# Shaping a minibinder against a glycerophosphoryl diester phosphodiesterase

The target, glycerophosphoryl diester phosphodiesterase from Anoxybacillus: MSTRASFHYERSRTIMYIYAHRGFSGEYPENTMIAFQRAYELGVDGIELDIQMTKDGELVVIHDECIERTTDGIGHVKDFSFRQLRQLDAGGWFHPRFAGERIPALAEVLDWLSDQKRSIILNIELKNGIIHYDGMEEKLLTLLHSYRSWRHHIVCSSFSIGSLYRIHQIDPHVNKAMLVEGSQCDVLDFAYAINVKEIHGDWNFLVSQKGEEASKKVGICVYTVNDKFLLHELINRDVKAVMTDFPNHMIKE

The starting minibinder: SEELKRRLDELYAQYEAISKFIEDNIGKGDEKLIAMLSSMPSNFGVGALFGDEIENVPEMTRKEYLRLLNRIFVAGYAQLEKEEAES

The site includes a target loop around Ile130, a stretch from Phe159 into the helix bearing Tyr165, and a patch around Phe190. The binder approaches mainly with helices 1 and 4. It has 87 residues, so higher numbers always belong to the target, and lower ones are the binder's unless stated otherwise.

All structures and outcomes here are computed predictions, untested by experiment. Each round mutates the best design so far, called the template.

## Helix 3 and the middle of helix 4

In round 1, the E55N/N70H variant is predicted to engage the target less strongly than the template. Glu55 sits near the like charge of target Glu68, while Asn70 hydrogen-bonds to the backbone of Phe159 and Ile161. Histidine may fit that backbone poorly, but the variant cannot be placed reliably, so the cause is uncertain.

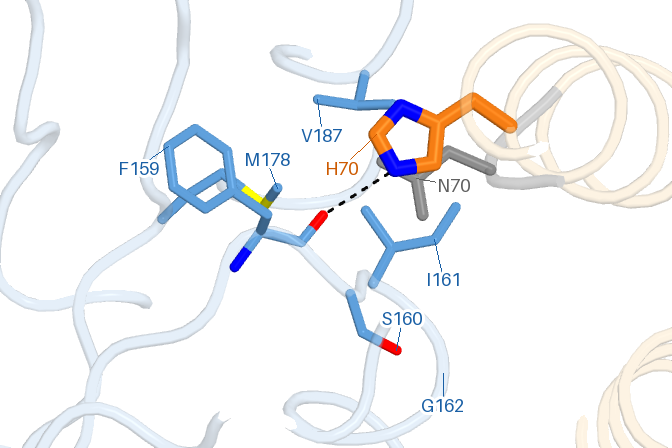
N70H near target Phe159 and Ile161, with the old side chain gray, the new one orange and target residues blue. In every panel, a dashed line is a polar contact in that particular model; a bond that most other predictions lack is treated as absent in the text.

Round 2 tries E55H/N70V, a far weaker binder in prediction. Again the negative charge at 55 goes, and valine has no polar group to replace the amide of Asn70. Lost hydrogen bonds are a plausible cause, though no trustworthy pose emerges. The starting design remains the template.

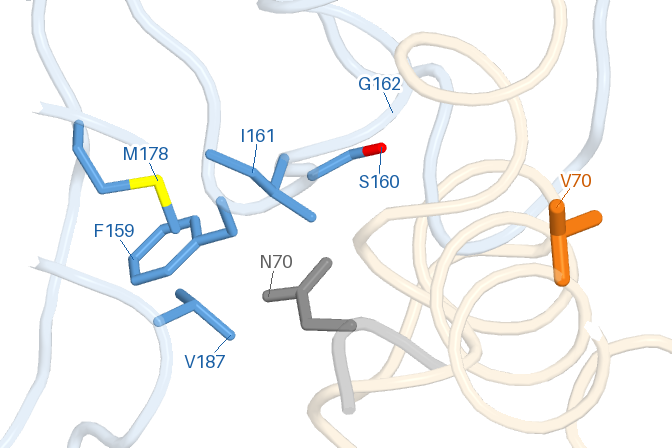
N70V overlaid on the template's pose, near target Phe159, Ile161 and Val187.

## Helix 1 and the length of helix 4

In round 3, E23S is likely to be highly beneficial for binding. Glu23 has no lasting contact, whereas serine nestles against Ile131 and His132 and hydrogen-bonds to the His132 backbone. Its small size probably lets helix 1 approach the loop. The pose shifts, Asp9 gains hydrogen bonds to Tyr165 and Gln169, and E23S is carried forward.

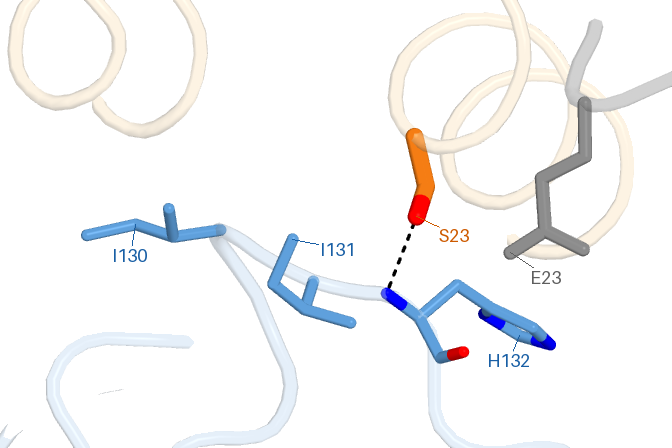
E23S beside target Ile131 and His132, with the old binder overlaid on the new pose.

In round 4, R62P/A78F probably leaves the binder holding the target more tightly. Proline keeps the contact arginine makes with Ile130. Ala78 has no steady partner, but phenylalanine reaches Asp189, Phe190 and Ala193, plausibly burying more nonpolar surface. Tyr15 also gains a hydrogen bond to the Gly162 backbone, while Leu8 loses packing. The credit cannot be divided, and both mutations join the template.

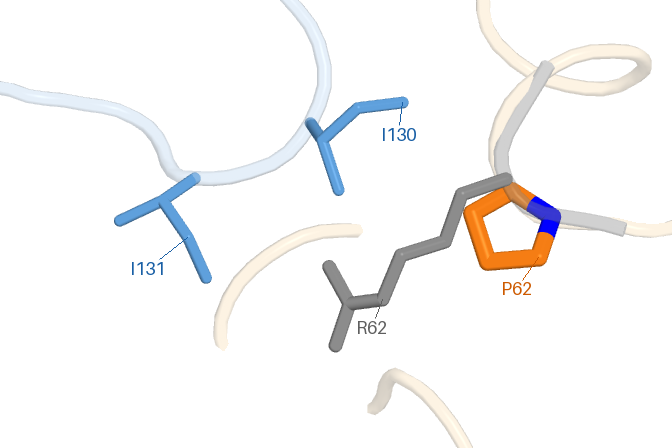
R62P beside target Ile130 and Ile131.

The prediction for round 5, L66S/F73N, is a large setback. Leu66 rests on Gly129, Phe159 and Ser160, and Phe73 on Ile161, Tyr165 and Phe190. Smaller polar side chains presumably cover these surfaces poorly, although the variant's placement is too uncertain to show it. Neither is kept.

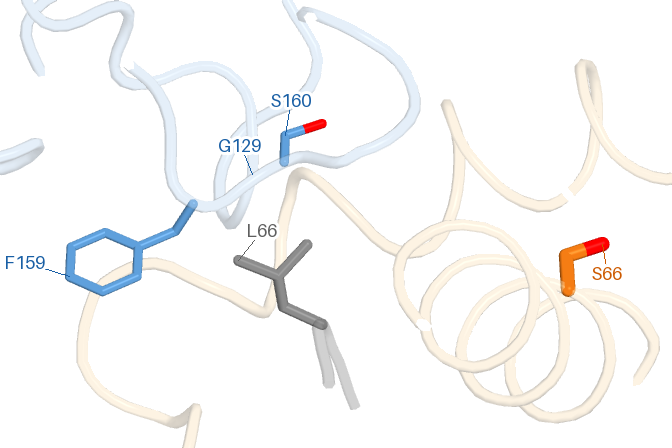
L66S overlaid on the template's pose, near target Gly129, Phe159 and Ser160.

In round 6, the E16V/I22Y variant is predicted to engage the target more strongly, and it becomes the template. Glu16 lies against His132, which valine only grazes. Tyr22 just brushes Ile130, where isoleucine has no stable contact. These faint contacts do not explain the gain.

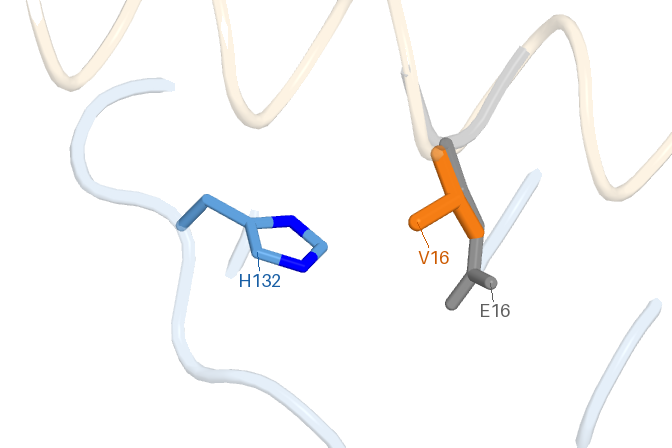
E16V beside target His132.

## Backbone hydrogen bonds and aromatic side chains

Round 7 makes N70V alone, and the variant is a far weaker predicted binder. Valine still touches Ile161, but the hydrogen bonds to the backbone of Phe159 and Ile161 disappear. This isolates position 70 as rounds 1 and 2 cannot. The target backbone apparently needs a well-placed polar partner, so Asn70 stays.

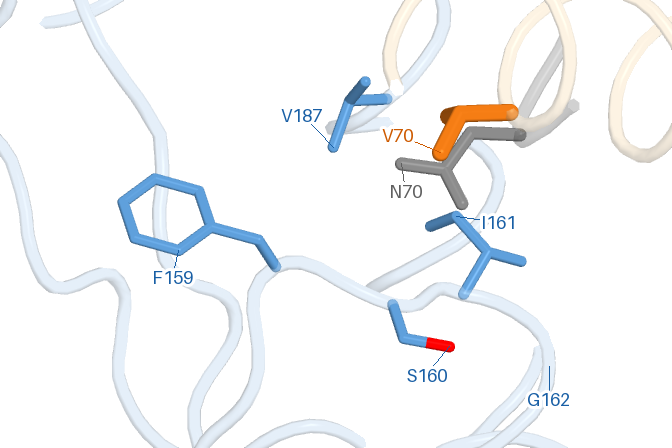
N70V among target Phe159, Ser160, Ile161, Gly162 and Val187.

In round 8, S23Y/F73L is likely to be very detrimental to binding. Tyr23 keeps contact with Ile131 but trades the His132 backbone bond for a hydrogen bond to target His76 and packing against target His76 and Lys78. Leu73 retains Ile161 and loses Tyr165 and Phe190. Either change could be costly, and both are dropped.

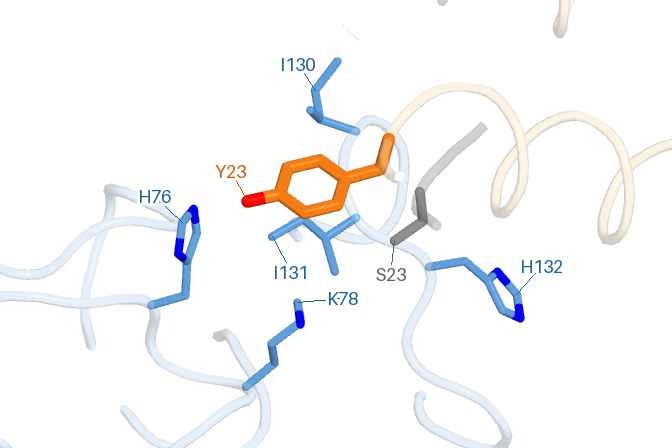
S23Y with target His76, Lys78, Ile131 and His132.

In round 9, Y15H/F73V probably leaves binding much looser. In the template, Tyr15 hydrogen-bonds to Ser160 and lies over Gly162, while Phe73 spans its hydrophobic patch. Both replacements are shorter and may fall out of reach, but there is no dependable pose to check. The template stands.

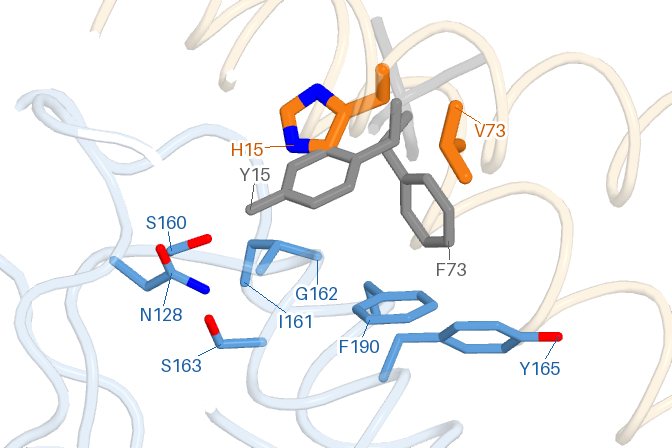
Y15H/F73V overlaid on the template's pose, near target Ser160, Ile161, Tyr165 and Phe190.

Round 10, L8R/F78Y, comes out as a roughly neutral change in prediction. Arginine, like leucine, only skims Tyr165. Tyr78 holds Phe190 but gives up Asp189 and Ala193. This edge of the interface seems tolerant, though opposing effects could cancel. The template keeps Leu8 and Phe78.

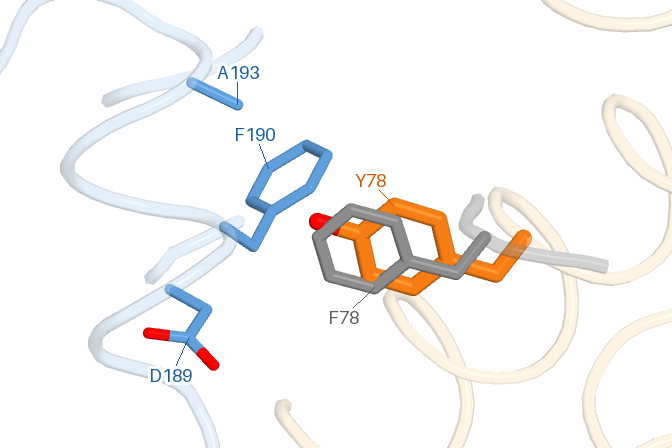
F78Y beside target Asp189, Phe190 and Ala193.

## Around the target's Ile130 loop

In round 11, the I26M/P62I variant is predicted to engage the target far less strongly. Ile26, in a binder loop, and Pro62 both lean on Ile130. The replacements are also nonpolar, which suggests that shape or backbone geometry matters here, but the modelled complex is too doubtful to say more. Both are discarded.

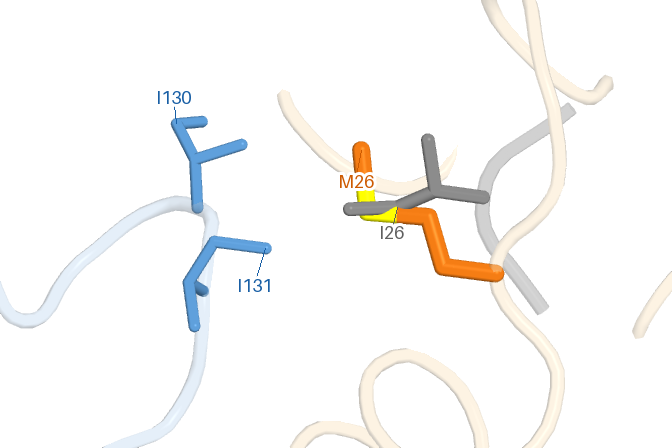
I26M overlaid on the template's pose, near target Ile130 and Ile131.

Round 12 tests S23F, which is computed to be a far weaker binder. Phenylalanine loses serine's packing and backbone hydrogen bond without finding a steady partner, and Ser19 lets go of His132 too. Taken with glutamate and tyrosine, this suggests that position 23 needs a small polar side chain. Ser23 stays.

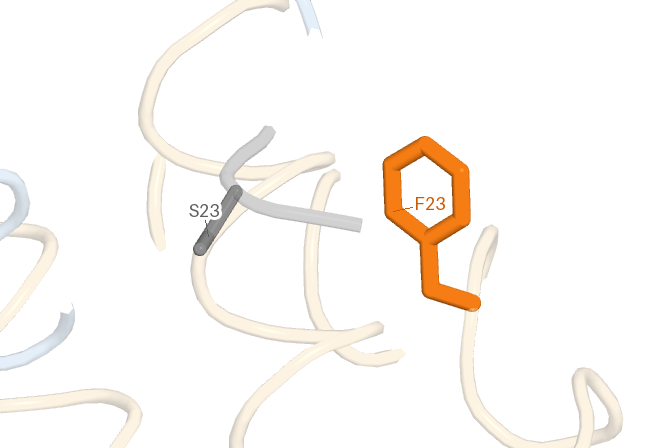
S23F with the old binder overlaid on the new pose and no target residue near enough to draw.

## Helices 2 and 3, and the region around target Phe159

In round 13, G51A is likely to be beneficial for binding, and it is adopted. Neither residue makes a lasting target contact, so direct interactions do not explain the result. Alanine favors helices more than glycine does and may steady helix 3. Elsewhere, Tyr12 regains contact with Gly162, and Leu66 with Ile130.

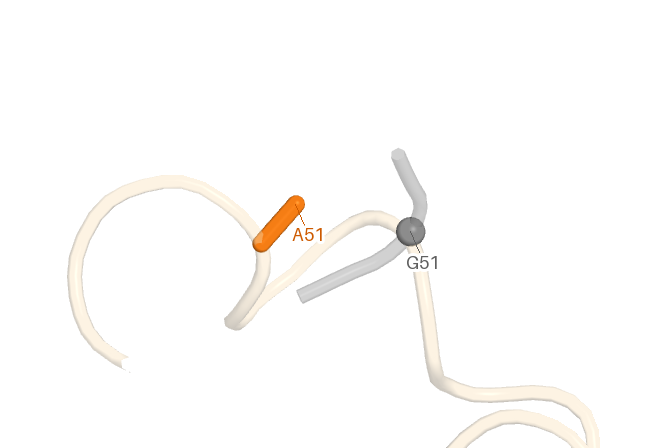
G51A with the old binder overlaid on the new pose and no target residue in range.

In round 14, P41A/K63M probably tightens binding. Position 41, in helix 2, stays off the interface, where removing proline may help the helix. At 63, a salt bridge with Glu181 gives way to methionine against Phe159, a natural partner for a flexible nonpolar chain. Either could account for the gain, and both enter the template.

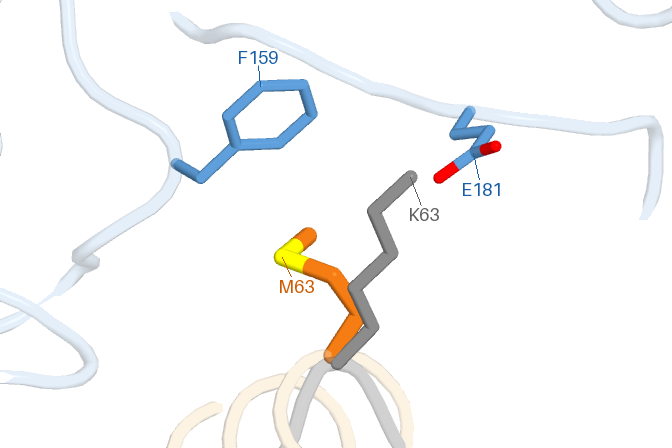
K63M with target Phe159 and Glu181.

The predicted verdict on round 15, S19H, is little change. Ser19 touches and hydrogen-bonds to His132. Histidine bonds instead to the Asn128 backbone and lies against Gly129, Ile130 and His132, while Leu66 loses Ile130 and Val74 loses Ile161. Gains and losses may balance, and Ser19 is retained.

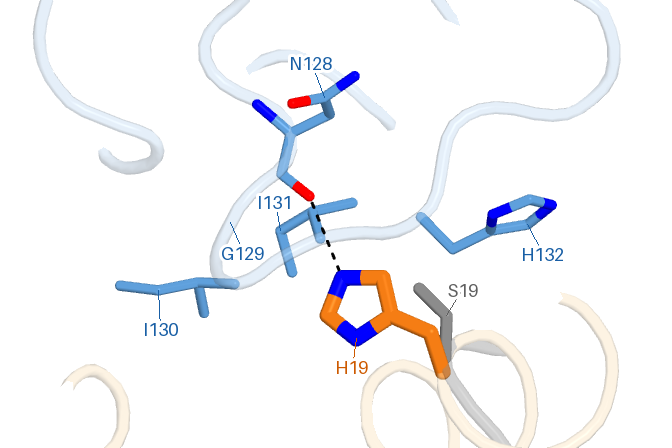
S19H beside target residues Asn128 through His132.

In round 16, the Y15F/L66A variant is expected to engage the target far less strongly. Tyr15 hydrogen-bonds to Ser160 and the Gly162 backbone, and phenylalanine lacks its hydroxyl. Alanine is probably too short to span Gly129, Ile130, Phe159 and Ser160 as Leu66 does. No reliable pose results, the two effects cannot be separated, and neither mutation is kept.

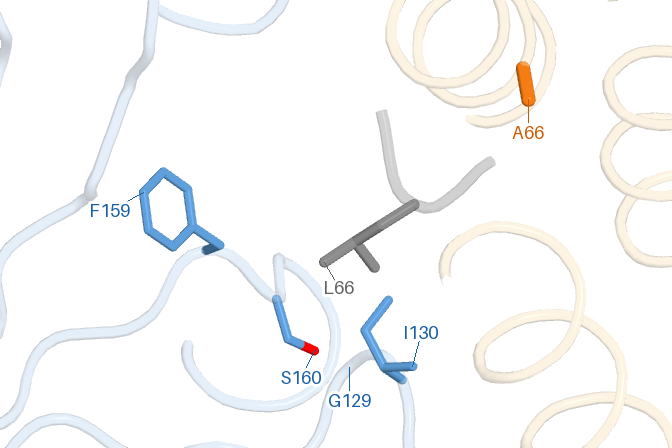
L66A overlaid on the template's pose, near target Gly129, Ile130, Phe159 and Ser160.

## What the target wants

The best design comes from round 14. It carries E16V/I22Y/E23S/P41A/G51A/R62P/K63M/A78F, has a confidently modelled interface, and is predicted to bind far better than the start.

Its sequence: SEELKRRLDELYAQYVAISKFYSDNIGKGDEKLIAMLSSMASNFGVGALFADEIENVPEMTPMEYLRLLNRIFVAGYFQLEKEEAES

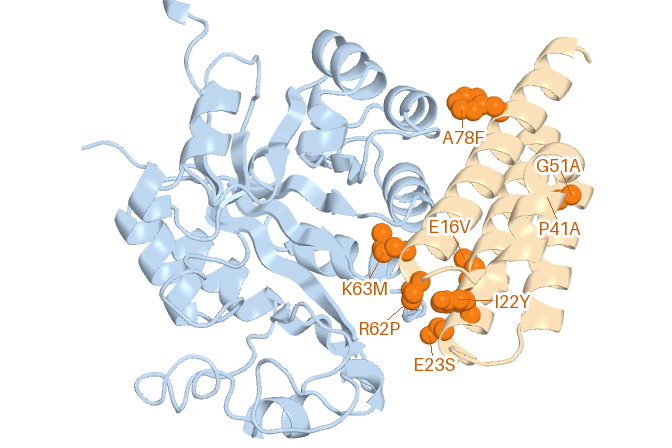
The whole final complex, with the target pale blue, the binder pale orange and side chains that differ from the start as orange spheres.

The predictions favor compact polar side chains that hydrogen-bond to the target's backbone: Ser23 at His132, and Asn70 at Phe159 and Ile161. Single mutations support both. Along helix 1, Tyr15 and Ser19 add hydrogen bonds, Tyr12 adds packing, and Lys20 pairs with Asp134, although position 19 also accepts histidine.

On helix 4, the predictions favor a nonpolar face, with Pro62, Met63 and Leu66 around Ile130 and Phe159, and Phe73, Val74, Tyr77 and Phe78 around Phe190. That advice rests on paired mutations and modelled contacts, so it is less certain for any one position. Away from the interface, alanine is preferred to glycine at 51.

The changes they disfavor are bulk at 23, loss of the amide at 70 and, more tentatively, smaller side chains at 15, 66 or 73 and reshaping the Ile26 and Pro62 pair.